# Tuning a nanobody against the toxin HicA

The target was the bacterial toxin HicA.

Target sequence: MTEKILGQMRREPTNVRFSALLKVCTQYFGEPRRSGTSHAVFKTPWPGDPRVNIQNDNGKAKAYQVRQVLQAIEKLTESQHAR

Starting nanobody, numbered sequentially along the chain: EVQLQASGGGLVQAGGSLRLSCAASGRTFSIVISAWFRQAPGKEREFVTAIHLALGRASYTDSVKGRFTISRDNAKNTVYLEMNSLKPEDTAVYYCATSNQGWGDYASRPEDYNYWGQGTQVTVSS

The two are predicted to dock like this:
């Protein structure tokens, strides 16, 4: 499931559901620090950018946040790998 | 709440193999790291291995590298430990544990894990 959503995020960042992005973020970064029906904020192991903040835009995720999440996952992969 | 059930332990001769399973149930959606620890009689619980469930990346304590392999089946909420070339010093109760945070070096510390299984006994005879 996560692999399919990641593929969609890469191919069509403008066509990703908020609920799908929320699941991906939770799987990689854990339970959100703050969440509501309209947005969620996740902790990252690094200070500053990229941040993992996502917003519900009429059931869809914002495309720039989809791209930020992909960037954050890549950085997480590099950080865990370096250790 | 997360419940963890470890299984697959037993008695095996040195050089043998065992496969442990850790099945998770409950609020499994936010598990980030799954790990195995072990505790021999009279010793402190020690880190064996961990895996980041989404990334699939594993880390191992030095004494088990090349002999033990951690893997996951996320669809089944289950983590496995394949133990090969077992030695008498691997004798211990093996505990699985999970964390909803997977940050840095603290993944090897028992205090960073939220939920623990009851453990399964592994005994390696010469």
């Amino acid at each position: 499931m996560t692999e399919k959503i990641l593929g969609q995020m890469r191919r069509e960042p403008t066509n990703v559901r908020f609920s799908a992005l929320l699941k991906v973020c939770t799987q990689y970064f854990g339970e959100p620090r703050r969440s509501g029906t309209s947005h969620a904020v996740f902790k990252t192991p690094w200070p500053g950018d990229p941040r993992v903040n996502i917003q519900n835009d009429n059931g869809k995720a914002k495309a720039y946040q989809v791209r930020q999440v992909l960037q954050a996952i890549e950085k997480l992969t590099e950080s865990q790998h370096a250790r | 709440e997360v419940q963890l059930q470890a299984s697959g332990g037993g008695l095996v001769q040195a050089g043998g193999s065992l496969r442990l399973s850790c099945a998770a149930s409950g609020r499994t959606f936010s598990i980030v790291i799954s790990a195995w620890f072990r505790q021999a009689p009279g010793k402190e619980r020690e880190f064996v291995t961990a895996i980041h469930l989404a990334l699939g990346r594993a880390s191992y304590t030095d004494s088990v590298k090349g002999r033990f392999t951690i893997s996951r089946d996320n669809a089944k909420n289950t983590v496995y430990l394949e133990m090969n070339s077992l030695k008498p010093e691997d004798t211990a109760v093996y505990y699985c544990a999970t964390s909803n945070q997977g940050w840095g070096d603290y993944a090897s510390r028992p205090e960073d894990y939220n939920y623990w299984g009851q453990g399964t006994q592994v005994t390696v005879s010469s």

All structures and binding effects described here were computational predictions, and none was measured in an experiment.

## 1. A54P and W103L

This variant was predicted to bind more weakly than the parent sequence, at this point the starting nanobody. A54 in CDR2 had rested against the target's helical Q27 and Y28, while W103 in CDR3 lay against its loop residues K43 and P45. The variant could not be placed reliably on HicA. Proline may have strained CDR2, but the two mutations were not separated.

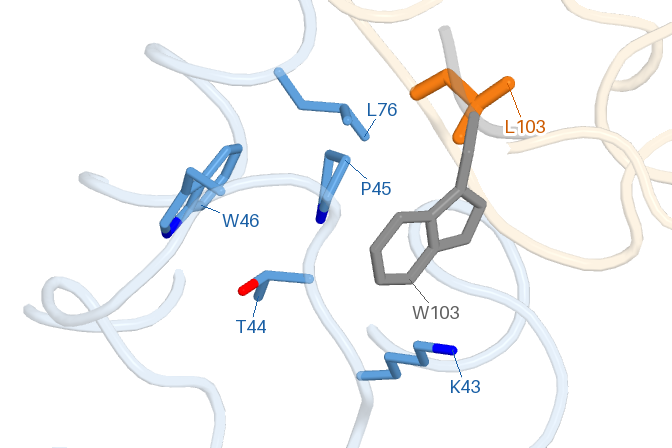
W103L near target K43, P45 and W46, with the old side chain in gray, the new one in orange and target residues in blue. In every panel, a dashed line is a polar contact in that particular model; the discussion ignores those that don't recur across predictions.

## 2. W103R

With W103R alone, predicted binding was essentially unchanged. Arginine gave up tryptophan's contact with target K43 and only grazed P45, suggesting that the large aromatic ring contributed little. The parent sequence was kept.

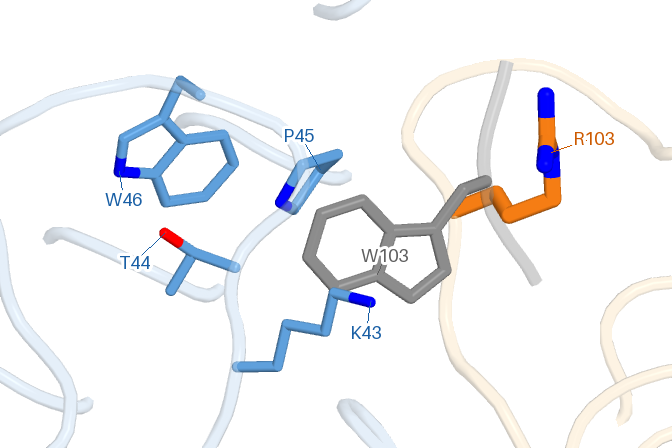
W103R beside target K43, T44, P45 and W46.

## 3. V32S and D105Y

The prediction for V32S with D105Y was weaker binding. V32 in CDR1 had brushed the target from T26 to G30, and D105 in CDR3 had no stable partner. No dependable binding mode emerged for the variant, and such faint original contacts did not explain the loss.

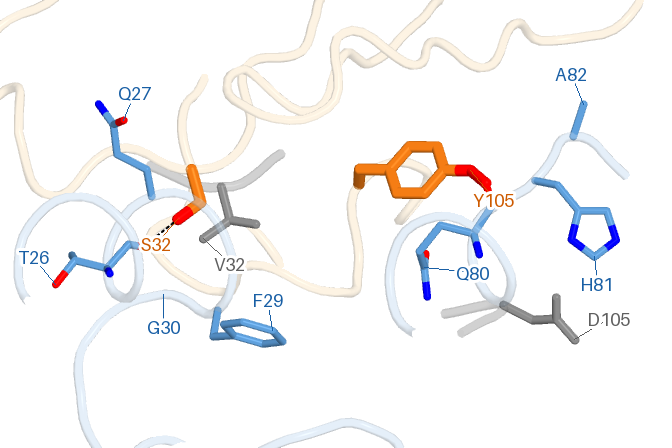
V32S and D105Y with target T26, Q27, F29, G30, Q80 and H81.

## 4. S30N and H52L

Together, S30N and H52L were predicted to bind far more weakly. S30 in CDR1 had hydrogen-bonded to target E31. H52 in CDR2 had leaned on target Y28 and hydrogen-bonded to its backbone, a bond that a leucine side chain cannot make. Either mutation could have been responsible, and the modelled complex was too uncertain to show new contacts.

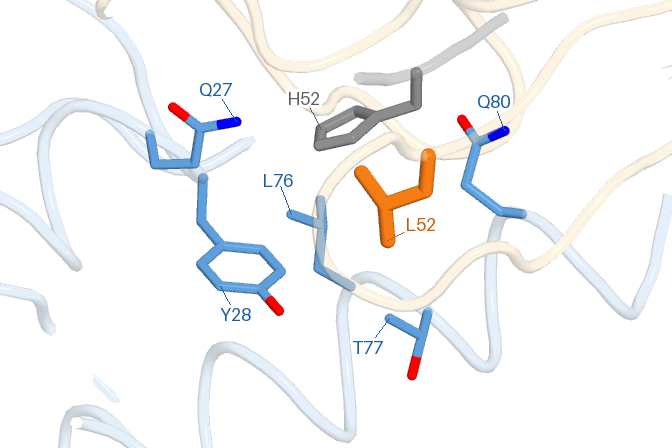
H52L near target Q27, Y28, L76 and T77.

## 5. H52N and A54W

The variant carrying H52N and A54W was also predicted to bind much more weakly, and it had no trustworthy placement. Both original residues had contacted target Y28. Asparagine can form hydrogen bonds but lacks histidine's ring, and tryptophan may have been too bulky for alanine's spot against the helix.

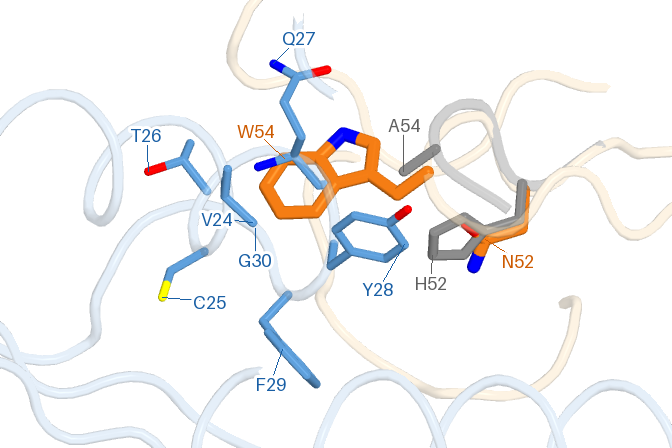
A54W and H52N, laid onto the parent sequence's pose, near target T26, Q27, Y28 and F29.

## 6. H52Q and L55Q

Predicted binding fell sharply with H52Q and L55Q. L55 in CDR2 had nestled among target Y28, L76, T77 and Q80, a partly hydrophobic surface that would plausibly suit glutamine less well. Again the model found no convincing arrangement. Every H52 replacement had fared badly, though always alongside another mutation, so histidine's own importance remained an inference.

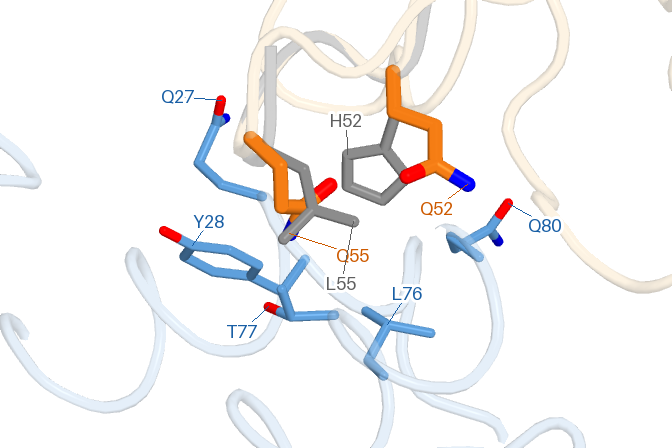
L55Q and H52Q, superimposed on the parent sequence's pose, with target Y28, L76, T77 and Q80.

## 7. W103G and D105N

This pair was predicted to bind about as tightly as the parent sequence. Glycine retained only a trace of contact with target P45. N105, unlike the aspartate before it, settled against target Q80 and hydrogen-bonded to both that residue and the backbone of S79. These gains may have offset a small loss, or neither mutation mattered much. Neither was carried forward.

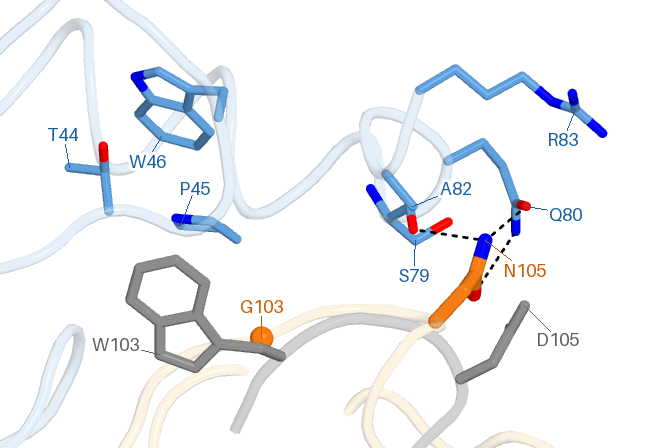
W103G and D105N with target P45, S79, Q80 and R83.

## 8. G102A

G102A was predicted to bind more tightly. The CDR3 glycine had made no lasting contact, whereas alanine's methyl group met the target's helical F29 and L76. The nanobody's H52 also gained contact with L76. The methyl probably filled a small hydrophobic gap, and alanine may have steadied the loop as well. This variant became the parent sequence.

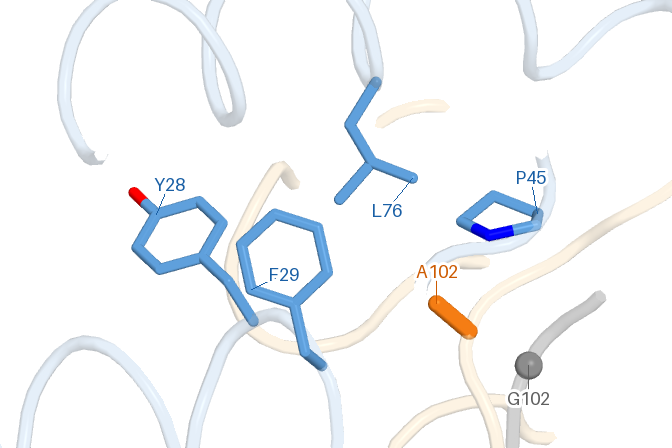
G102A next to target Y28, F29, P45 and L76.

## 9. S30T and R57E

Combining S30T and R57E made no appreciable difference to predicted binding. Threonine sat against target E31 much as serine had. In CDR2, R57 had hydrogen-bonded to the backbone of target T77, while glutamate simply rested against T77 and Q80. Tolerance of this charge reversal suggested that position 57 did not need a positive charge. The parent sequence stayed.

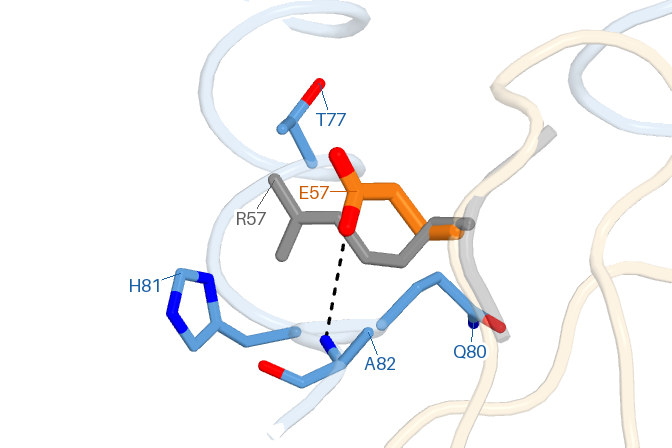
R57E near target T77, Q80 and H81.

## 10. N100R and W103S

These CDR3 mutations were predicted to bind no more tightly or weakly, and were set aside. R100 skimmed target F29, G30 and E31 just as asparagine had, forming no salt bridge. S103 kept a faint contact with target P45 but lost those with L76 and Q80. Nearby, the nanobody's Q101 and A102 gained hydrogen bonds to the backbones of target E31 and F29, respectively, without net benefit.

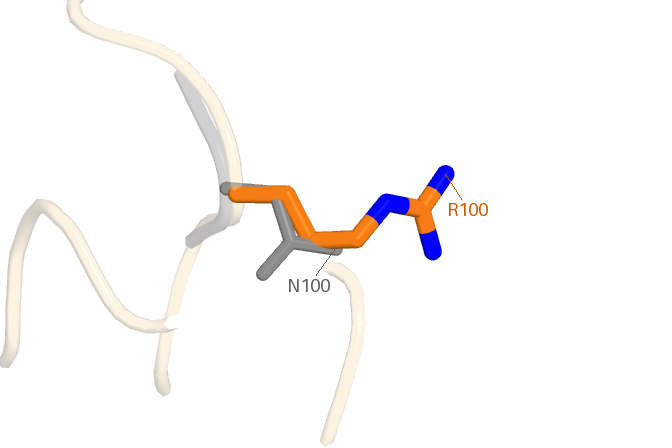
N100R, with no target residue close enough to be drawn.

## 11. I33F and R57I

Tighter binding was predicted for I33F with R57I. In CDR1, F33 reached target Q80, where isoleucine had found no steady partner. I57 traded arginine's hydrogen bond to the target's T77 backbone for close contact with Q80 and H81, and the nanobody's F29 came to rest on target T26. Better nonpolar contact around Q80 may have helped, although neither mutation could be credited alone. Both entered the parent sequence.

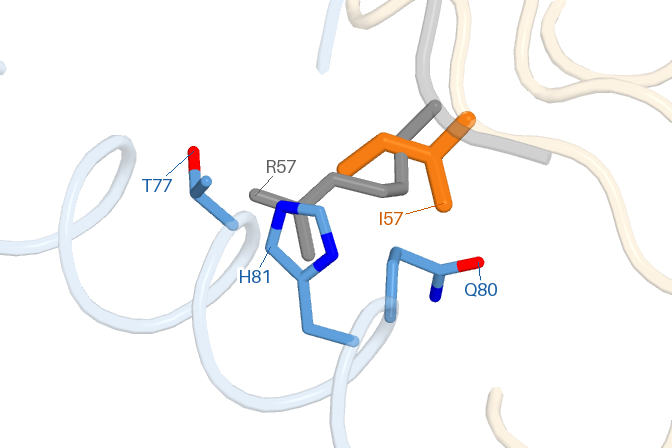
R57I with target T77, Q80 and H81.

## 12. I57T

The I57T variant was predicted to bind more weakly. The smaller, more polar threonine lost target H81 and only just reached Q80. The nanobody's G104 gained a backbone hydrogen bond to target S79, and its Y106 met Q80, but these did not compensate. Position 57 seemed to benefit from enough bulk to cover this target loop, so isoleucine stayed.

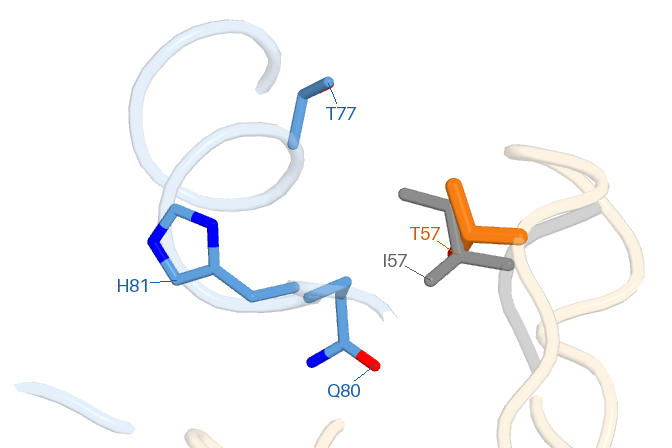
I57T beside target T77, Q80 and H81.

## 13. W103Y

Swapping W103 for tyrosine left predicted binding about level. Tryptophan had been making glancing contacts with target P45 and R83, and tyrosine made similarly light ones with P45 and Q80. This fitted a peripheral position with little side-chain preference, and the mutation was not kept.

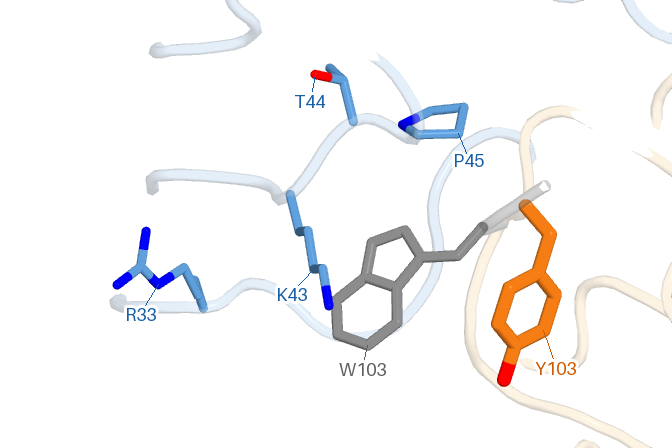
W103Y near target R33, K43, T44 and P45.

## 14. I31K and I57G

With I31K and I57G, the nanobody was predicted to bind far more weakly, and its position on HicA became uncertain. I31 in CDR1 had only brushed target Q27. Glycine removed the side chain covering target Q80 and H81, consistent with the threonine result, but the new lysine could also have contributed.

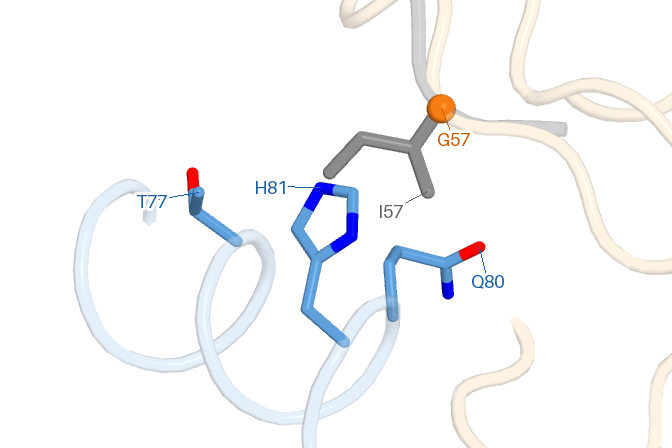
I57G with target T77, Q80 and H81.

## 15. F29D and I57R

A large drop in predicted binding followed F29D and I57R. The nanobody's F29 had pressed against target T26, whereas aspartate made only slight contact with T26 and Q27. R57 regained its hydrogen bond to the target's T77 backbone in place of isoleucine's contacts with Q80 and H81. The nanobody's F33 and L55 also lost target Q80, and H52 lost L76. Since earlier parent sequences had tolerated arginine, F29D was a plausible contributor, perhaps by disturbing CDR1, but it was not tested alone.

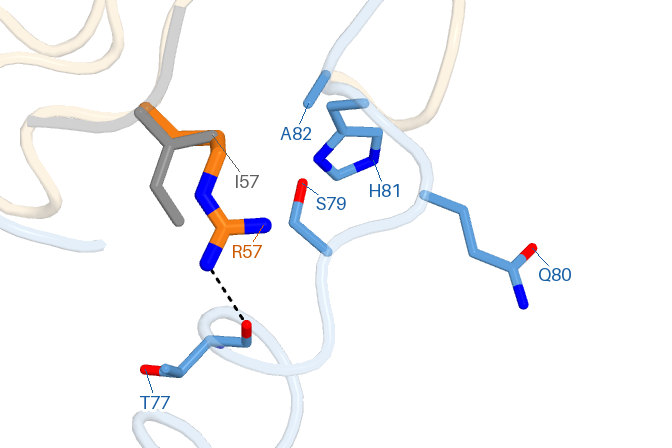
I57R near target T77, S79, Q80 and H81.

## 16. L55F and D105L

This variant was predicted to bind more tightly and became the parent sequence. F55 kept leucine's contacts with target Y28, L76 and T77, and reached I73 instead of Q80. D105 had only grazed target R83, whereas L105 lay against T77 and formed a backbone-to-backbone hydrogen bond with L76. Both mutations put more hydrophobic surface against the target's helices, a likely reason for their joint gain.

The interface shifted elsewhere too. The nanobody's W103 and R109 met target R83, the latter bringing like charges close together. F33 lost target Q80, and H52 lost both its contact and its hydrogen bond with Y28.

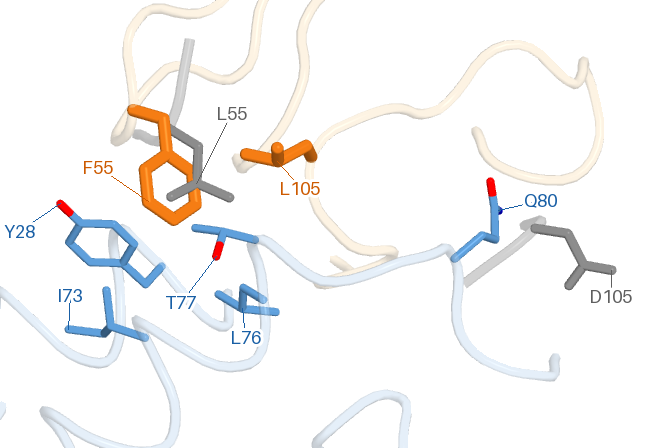
L55F and D105L with target Y28, I73, L76, T77 and Q80.

## The resulting design

The best design carried I33F, L55F, R57I, G102A and D105L. It was predicted to bind far more tightly than the starting nanobody, with moderate confidence in the modelled interface.

Final sequence: EVQLQASGGGLVQAGGSLRLSCAASGRTFSIVFSAWFRQAPGKEREFVTAIHLAFGIASYTDSVKGRFTISRDNAKNTVYLEMNSLKPEDTAVYYCATSNQAWGLYASRPEDYNYWGQGTQVTVSS

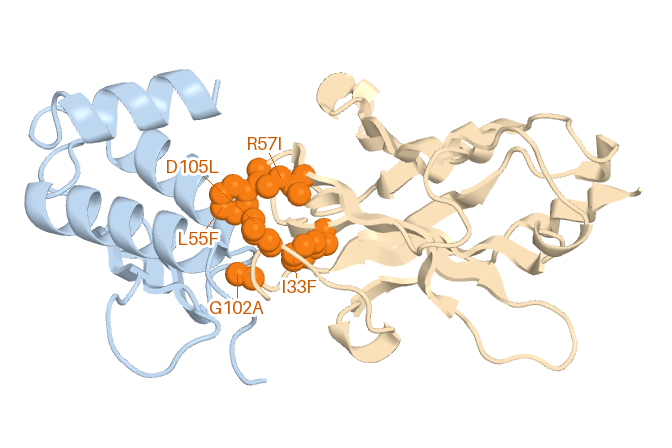
The whole final complex, with HicA in pale blue, the nanobody in pale orange and side chains that differ from the start as orange spheres.

## What HicA wants from a binder

The predictions favored nonpolar side chains against the helical surface formed by target Y28, F29, I73, L76 and T77. On the nanobody, that meant small alanines at 54 and 102, with larger hydrophobic residues at 55 and 105. G102A was the only gain traced to a single mutation. Beside this surface, the nanobody's F29 covered target T26.

Polar contacts flanked this patch. The nanobody's R27 formed a salt bridge and S30 a hydrogen bond with target E31, while D112 formed a salt bridge with target R83. Position 103 accepted several very different side chains, at least before the last pair of mutations.

At position 57, the predictions preferred isoleucine to threonine, although neither I57 nor F33 was among the final interface's main contacts. They also argued for caution in replacing H52, even though its Y28 contacts eventually disappeared. Other choices to avoid were proline or tryptophan at 54, glutamine at 55, glycine at 57 and aspartate at 29, each a provisional warning because it came from a paired mutation.